# Fitting a helical minibinder to a DUF397 surface

The site on this DUF397 domain-containing protein from Actinomycetes mixes aliphatic and aromatic side chains with acidic and other polar groups, spread over strands, a helix and loops. The chemical problem for a binder is to cover the greasy parts closely while leaving the polar groups either a partner or access to water.

All structures and outcomes described here are computed, and none has been tested experimentally.

Target sequence: MQHVSNGIPATELRGAVWRKSHHSNPEGNCVELAALPDGSVAVRNSRHPEGPALVYTSAEISAFVRGVKDGDFDGLLPGR

Starting binder, 73 residues: GEEEGGVSLSDEDVEAFLKVLDKQAPDLPPEIREYVERNLKRRPWSVLLKLKDHGSPAAFNLSLAVIALIASQ

Structure prediction before any mutation:
Amino acid sequence: MQHVSNGIPATELRGAVWRKSHHSNPEGNCVELAALPDGSVAVRNSRHPEGPALVYTSAEISAFVRGVKDGDFDGLLPGR
Amino acid sequence: GEEEGGVSLSDEDVEAFLKVLDKQAPDLPPEIREYVERNLKRRPWSVLLKLKDHGSPAAFNLSLAVIALIASQ
Repeated sequence: MQHVSNGIPATELRGAVWRKSHHSNPEGNCVELAALPDGSVAVRNSRHPEGPALVYTSAEISAFVRGVKDGDFDGLLPGR
Repeated sequence: GEEEGGVSLSDEDVEAFLKVLDKQAPDLPPEIREYVERNLKRRPWSVLLKLKDHGSPAAFNLSLAVIALIASQ
């Protein structure tokens, strides 16, 4: 499995299909995501598509989701 | 615009994020905490990169929370 480092140019992520949030305001929402073959997710700023990509492993994503379900981010993300 | 990332977070979101940051990552170096406080509103992408580079488990989670805030604007 290929190691993908944080901060590499987004153009070097071969096979990445970058998607914008379909709820975005074009002027306000600048997040694009790409699902990578190993289950990782790459994130880039749509205004700097050749800039650094931030890569989160499936384990990091799972830990975040568990934190959300456990209430670690209550008042910020889901719920009030 | 000329803003980094092209997004500016609401004051409410910034306040809520700082409360979560203090609860979930009390051990962040003071200089990183100050950077977040100064920059989150107008430079959320810079904050995201700063937290990801710090690299603690809490910082990873908080960087994902910043992404969710940017995407919700």

Each candidate carries mutations in the binder and is compared with the baseline, the best design so far, which is initially the starting sequence.

## Helix 4 and its neighbouring helices

The first mutation is L64F. The binder's Leu64, on helix 4, nestles against the target's Tyr56, Ile61 and Phe64. Predicted affinity is lower, and the candidate has no reliable placement on the target. A rigid aromatic ring may be too bulky for this space.

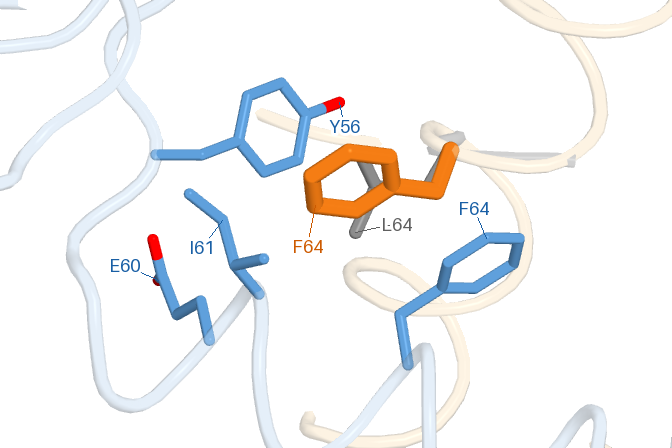
L64F beside target Tyr56, Ile61 and Phe64, with the old side chain gray, the new one orange and target residues blue. In every panel, a dashed line is a polar contact in that particular model; the text follows the consensus of the predictions, so the two can differ.

L64G removes the same leucine side chain altogether. This candidate is a poorer predicted binder, again with an uncertain binding geometry. Glycine probably leaves a hydrophobic gap, and its flexibility may also loosen the helix.

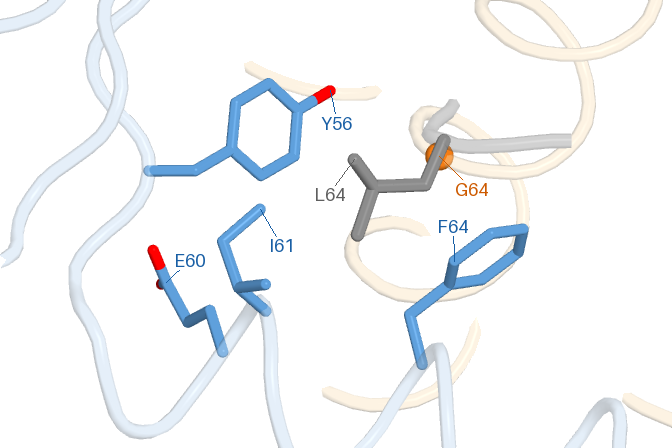
L64G with target Tyr56, Glu60, Ile61 and Phe64.

On helix 1, Q24K replaces a glutamine that rests against the target's Asp72. Predicted binding is essentially unchanged, so the baseline stays. The lysine forms a salt bridge with Asp72 and reaches target Phe73, but the cost of pulling charges away from water may cancel the benefit.

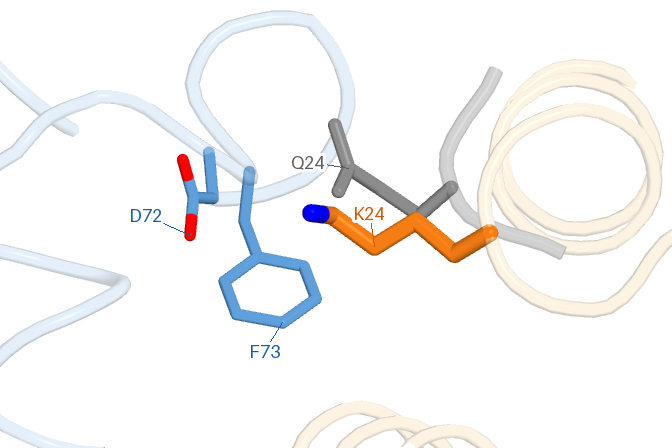
Q24K near target Asp72 and Phe73.

W45T and I67V shrink two side chains together. The binder's Trp45, on helix 3, spreads across target Val31, Val43, Arg44, Asn45 and Leu54, while its Ile67, on helix 4, meets target Val31, Val43 and Tyr56. The pair comes out behind in the prediction, without a dependable pose. Lost coverage of the strands is a likely cause, though the share due to each mutation is unknown.

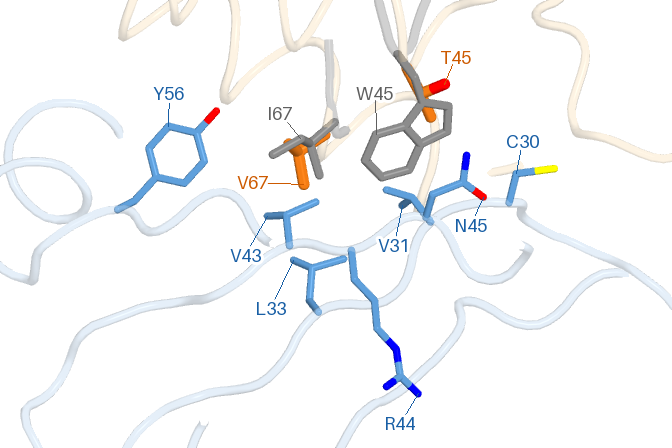
W45T and I67V among target residues including Val31, Val43, Arg44, Asn45 and Tyr56.

Q24L puts a hydrophobic side chain in place of the glutamine beside target Asp72. Predicted affinity stays about level. Leucine touches both Asp72 and target Phe73, apparently burying too little extra surface to matter.

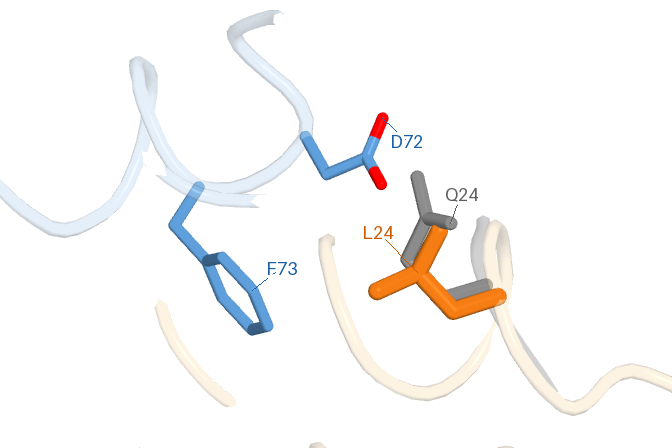
Q24L beside target Asp72 and Phe73.

Q24I offers a β-branched shape at that same contact with target Asp72. The prediction is again a near tie, and glutamine stays. Isoleucine reaches the same residues as leucine, suggesting a tolerant position at the rim of the interface.

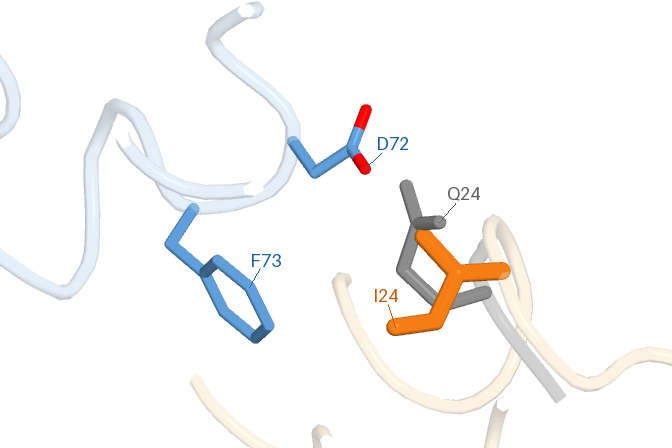
Q24I with target Asp72 and Phe73.

Back on helix 4, A65K lengthens and charges a small residue that touches the target's Phe73. Predicted binding is reduced, and the complex is too uncertain to assign contacts. Lysine plausibly brings both crowding and an unpaired charge to a nonpolar patch.

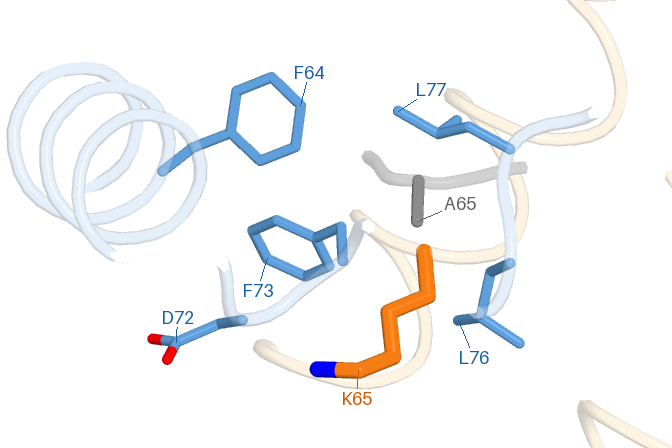
A65K near target Phe64, Asp72, Phe73, Leu76 and Leu77.

The next candidate combines G1E and S63F. The binder's terminal Gly1 has no steady partner, whereas its Ser63, on helix 4, hydrogen-bonds to target Tyr56. Predicted affinity falls, and no clear pose emerges. Replacing the hydroxyl with a large ring is the more obvious suspect, but the mutations are not tested separately.

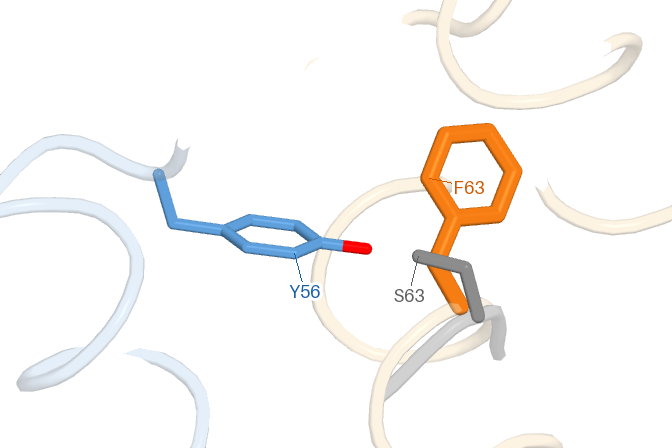
S63F beside target Tyr56.

V20I enlarges a helix 1 valine lying against target Phe73 and Leu76, while I67D puts an acid where isoleucine meets target Val31, Val43 and Tyr56. This is a far poorer predicted binder, with no trustworthy placement. Burying a carboxylate among nonpolar groups would be costly, although V20I may contribute too.

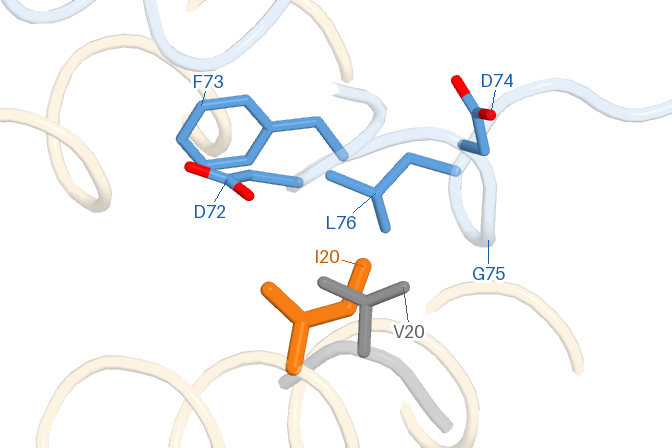
V20I beside the target loop from Asp72 to Leu76.

## Helix 3 and the target's strands

L48A and L49M alter adjacent helix 3 leucines that both lean on the target's Leu54. Predicted affinity is much higher, and this candidate becomes the baseline. The binder's Ala48 only grazes Leu54, while its Met49 keeps that contact and extends to target Gly7 and Pro52.

The surroundings adjust as well. Binder Asp53 takes over from Lys52 in hydrogen-bonding to target Asn6, and binder Ser63 replaces Ile67 in packing against target Tyr56. A smaller residue beside a flexible one may let the helix settle more comfortably, but the credit belongs to the pair.

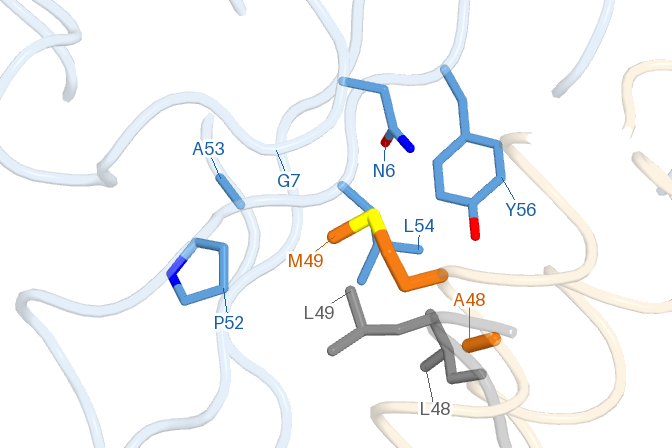
L48A and L49M near target Asn6, Gly7, Pro52 and Leu54.

On this baseline, L64M changes the leucine held among target Tyr56, Ile61 and Phe64. Predicted binding is about unchanged, so leucine is retained. Methionine preserves those contacts and adds target Glu60. Taken with the phenylalanine and glycine results, this suggests a preference for a medium-sized, nonaromatic hydrophobic residue.

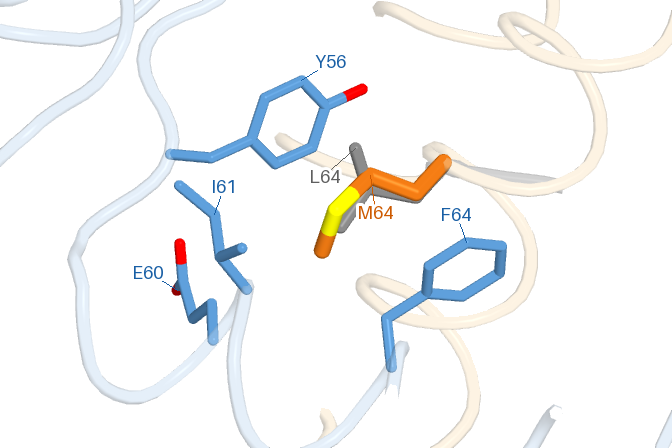
L64M among target Tyr56, Glu60, Ile61 and Phe64.

N61K and S63Y come together on helix 4. The binder's Asn61 only brushes target Glu60, Ala63, Phe64 and Phe73, while its Ser63 touches and hydrogen-bonds to target Tyr56. The candidate comes out far behind in the prediction, with its docking unresolved. Both candidates with an aromatic at binder position 63 lose ground, hinting at limited room, though each carries another mutation.

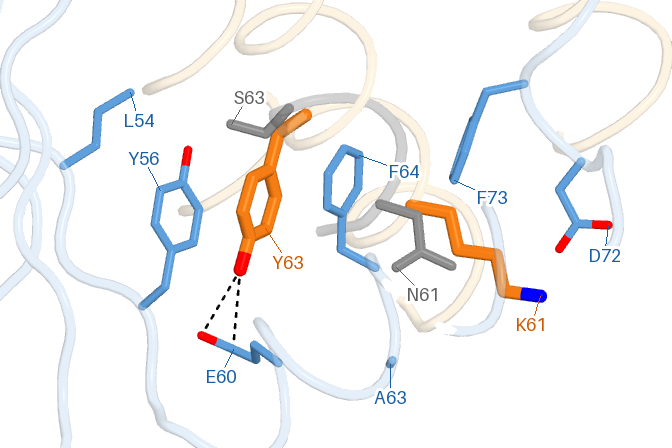
N61K and S63Y with target residues including Tyr56, Glu60, Phe64 and Phe73.

Q24E acidifies a glutamine that now hydrogen-bonds to the backbone of target Asp72, and M49L reverts the methionine spanning target Gly7, Pro52 and Leu54. Predicted affinity is lower. The glutamate sits near the like charge of Asp72, the leucine no longer reaches Gly7, and binder Ala16 loses touch with target Leu76. Repulsion, shorter reach or both could be responsible.

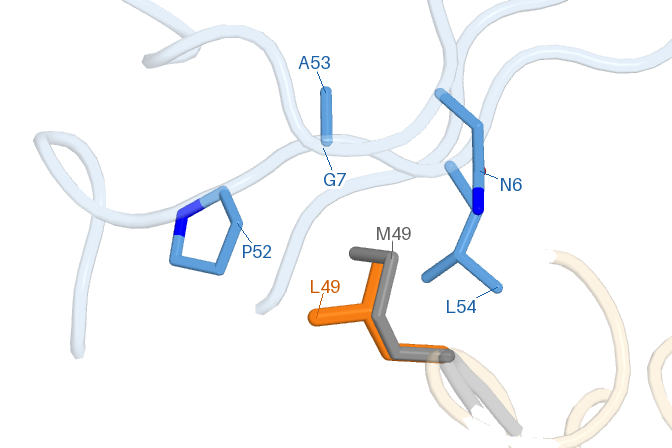
M49L near target Gly7, Pro52 and Leu54.

## Around the target's helix and C-terminal loop

A65L enlarges the alanine against target Phe73, and L69I reshapes a helix 4 leucine touching target Leu76 and Leu77. Predicted binding is reduced. The new Leu65 reaches target Phe64, Phe73, Leu76 and Leu77, yet binder Ile69 and Ala68 both lack the earlier contact with Leu77. Extra bulk may wedge the loop away, so more contacts at one position need not help the whole interface.

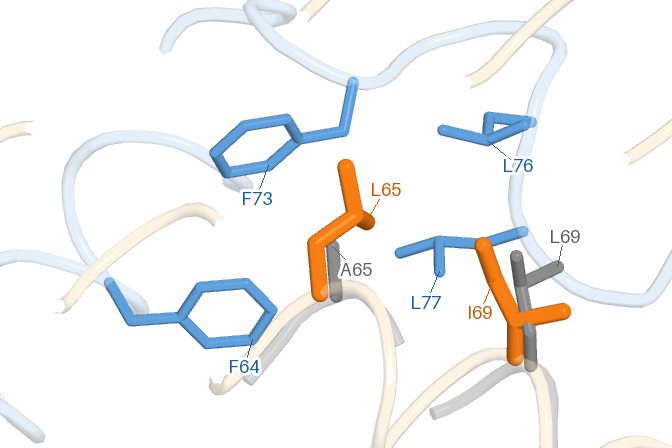
A65L and L69I with target Phe64, Phe73, Leu76 and Leu77.

F17P replaces a helix 1 phenylalanine resting on target Leu76. The result is a poorer predicted binder. Proline still touches Leu76, and binder Ser72 gains target Pro78, but binder Ala16 and Ala68 lose target Leu76 and Leu77, respectively. Lacking a backbone NH, proline probably distorts the helix.

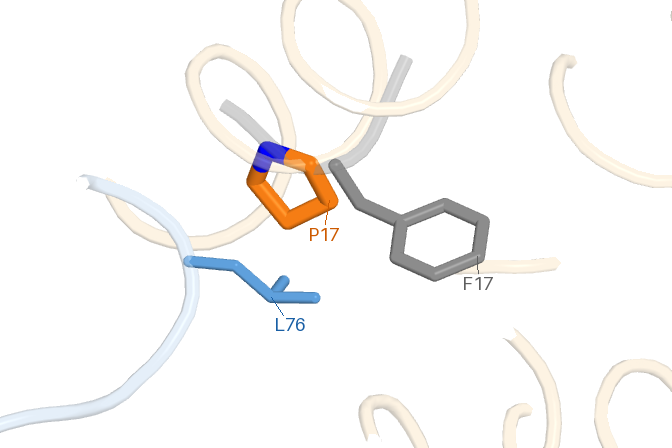
F17P beside target Leu76.

L64D and A65Q put polar groups where the binder meets target Tyr56, Ile61, Phe64 and Phe73. Predicted affinity drops sharply, and no credible bound arrangement is found. The likely penalty is stripping water from an acid and an amide against a largely hydrophobic surface.

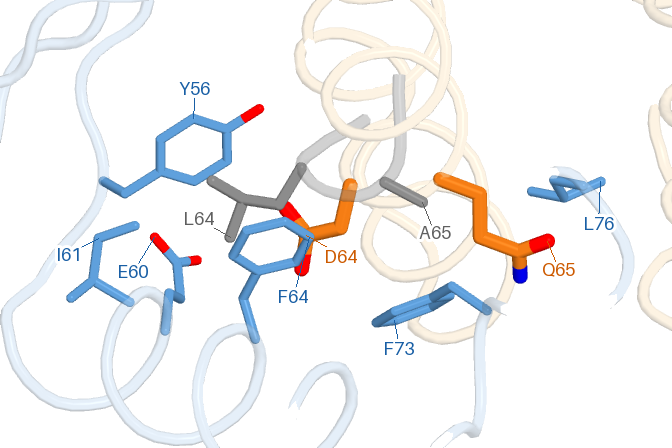
L64D and A65Q among target residues including Tyr56, Ile61, Phe64 and Phe73.

## The edges near target Asn6 and Glu60

D13Q and D53N neutralize two binder acids: Asp13 on helix 1, which skims target Leu76, and Asp53 on helix 3, which hydrogen-bonds to target Asn6. Predicted binding is improved, and both mutations join the baseline.

The amides keep the same contacts. Elsewhere, binder Ile67 gains target Leu54 and Tyr56, while binder Ala16 leaves target Leu76 and binder Gln24 loses its hydrogen bond to target Asp72. These mixed shifts do not clearly explain the gain, though reduced negative charge may play a part.

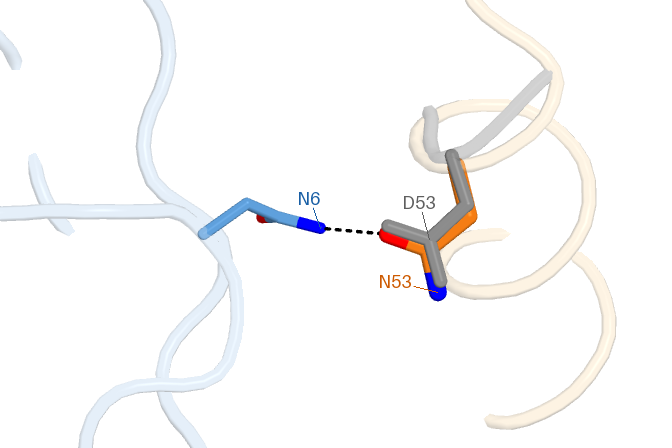
D53N beside target Asn6.

F60V trims a helix 4 phenylalanine that lies against the target's Glu60. It comes out ahead in the prediction and is kept. Valine touches target Tyr56 as well as Glu60, while binder Ser63 and Ile67 stop packing against that tyrosine. The backbone of binder Glu4 also gains a hydrogen bond to target Asn45. The compact side chain may fit this edge more easily than a ring does.

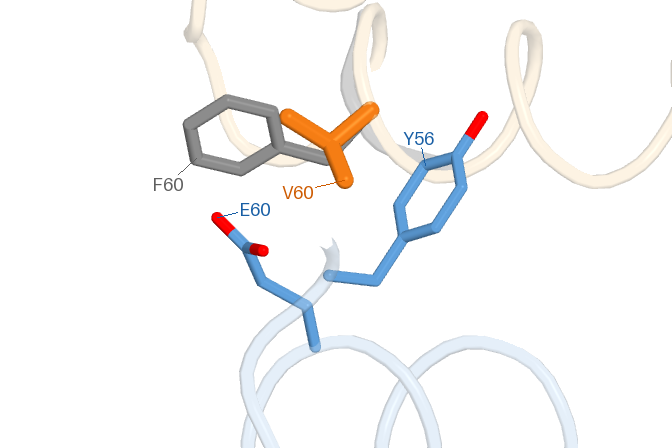
F60V with target Tyr56 and Glu60.

## The interface as a whole

The best design carries D13Q, L48A, L49M, D53N and F60V. It is a far better predicted binder than the start, and its interface is modelled with confidence.

Final sequence: GEEEGGVSLSDEQVEAFLKVLDKQAPDLPPEIREYVERNLKRRPWSVAMKLKNHGSPAAVNLSLAVIALIASQ

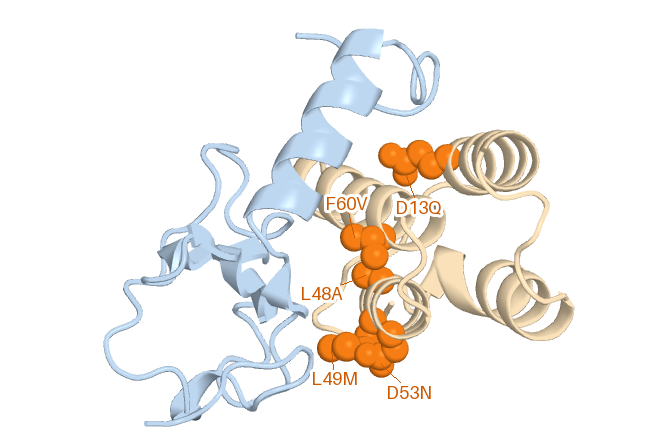
The final complex, with the target pale blue, the binder pale orange and side chains that differ from the start as orange spheres.

The predictions favor a closely fitted hydrophobic face on binder helix 4: leucine or methionine at 64, a small alanine at 65, and valine over phenylalanine at 60. With less certainty, because the evidence comes from paired mutations, they favor keeping binder Trp45 and Ile67 over the target's strands, Ser63 bonded to target Tyr56, and Leu69 against the C-terminal loop. Binder Phe17 and Val20 also cover that loop.

On helix 3, they favor Ala48 with Met49, and Asn53 in combination with Gln13 on helix 1. Binder Lys52 forms a salt bridge with target Glu60, though its importance is untested. Binder position 24 accepts neutral or positive side chains, while an acid there is suspect. The changes to avoid, on these predictions, are charges on the hydrophobic face, bulky replacements at binder positions 63 to 65, and glycine or proline in place of helical contact residues.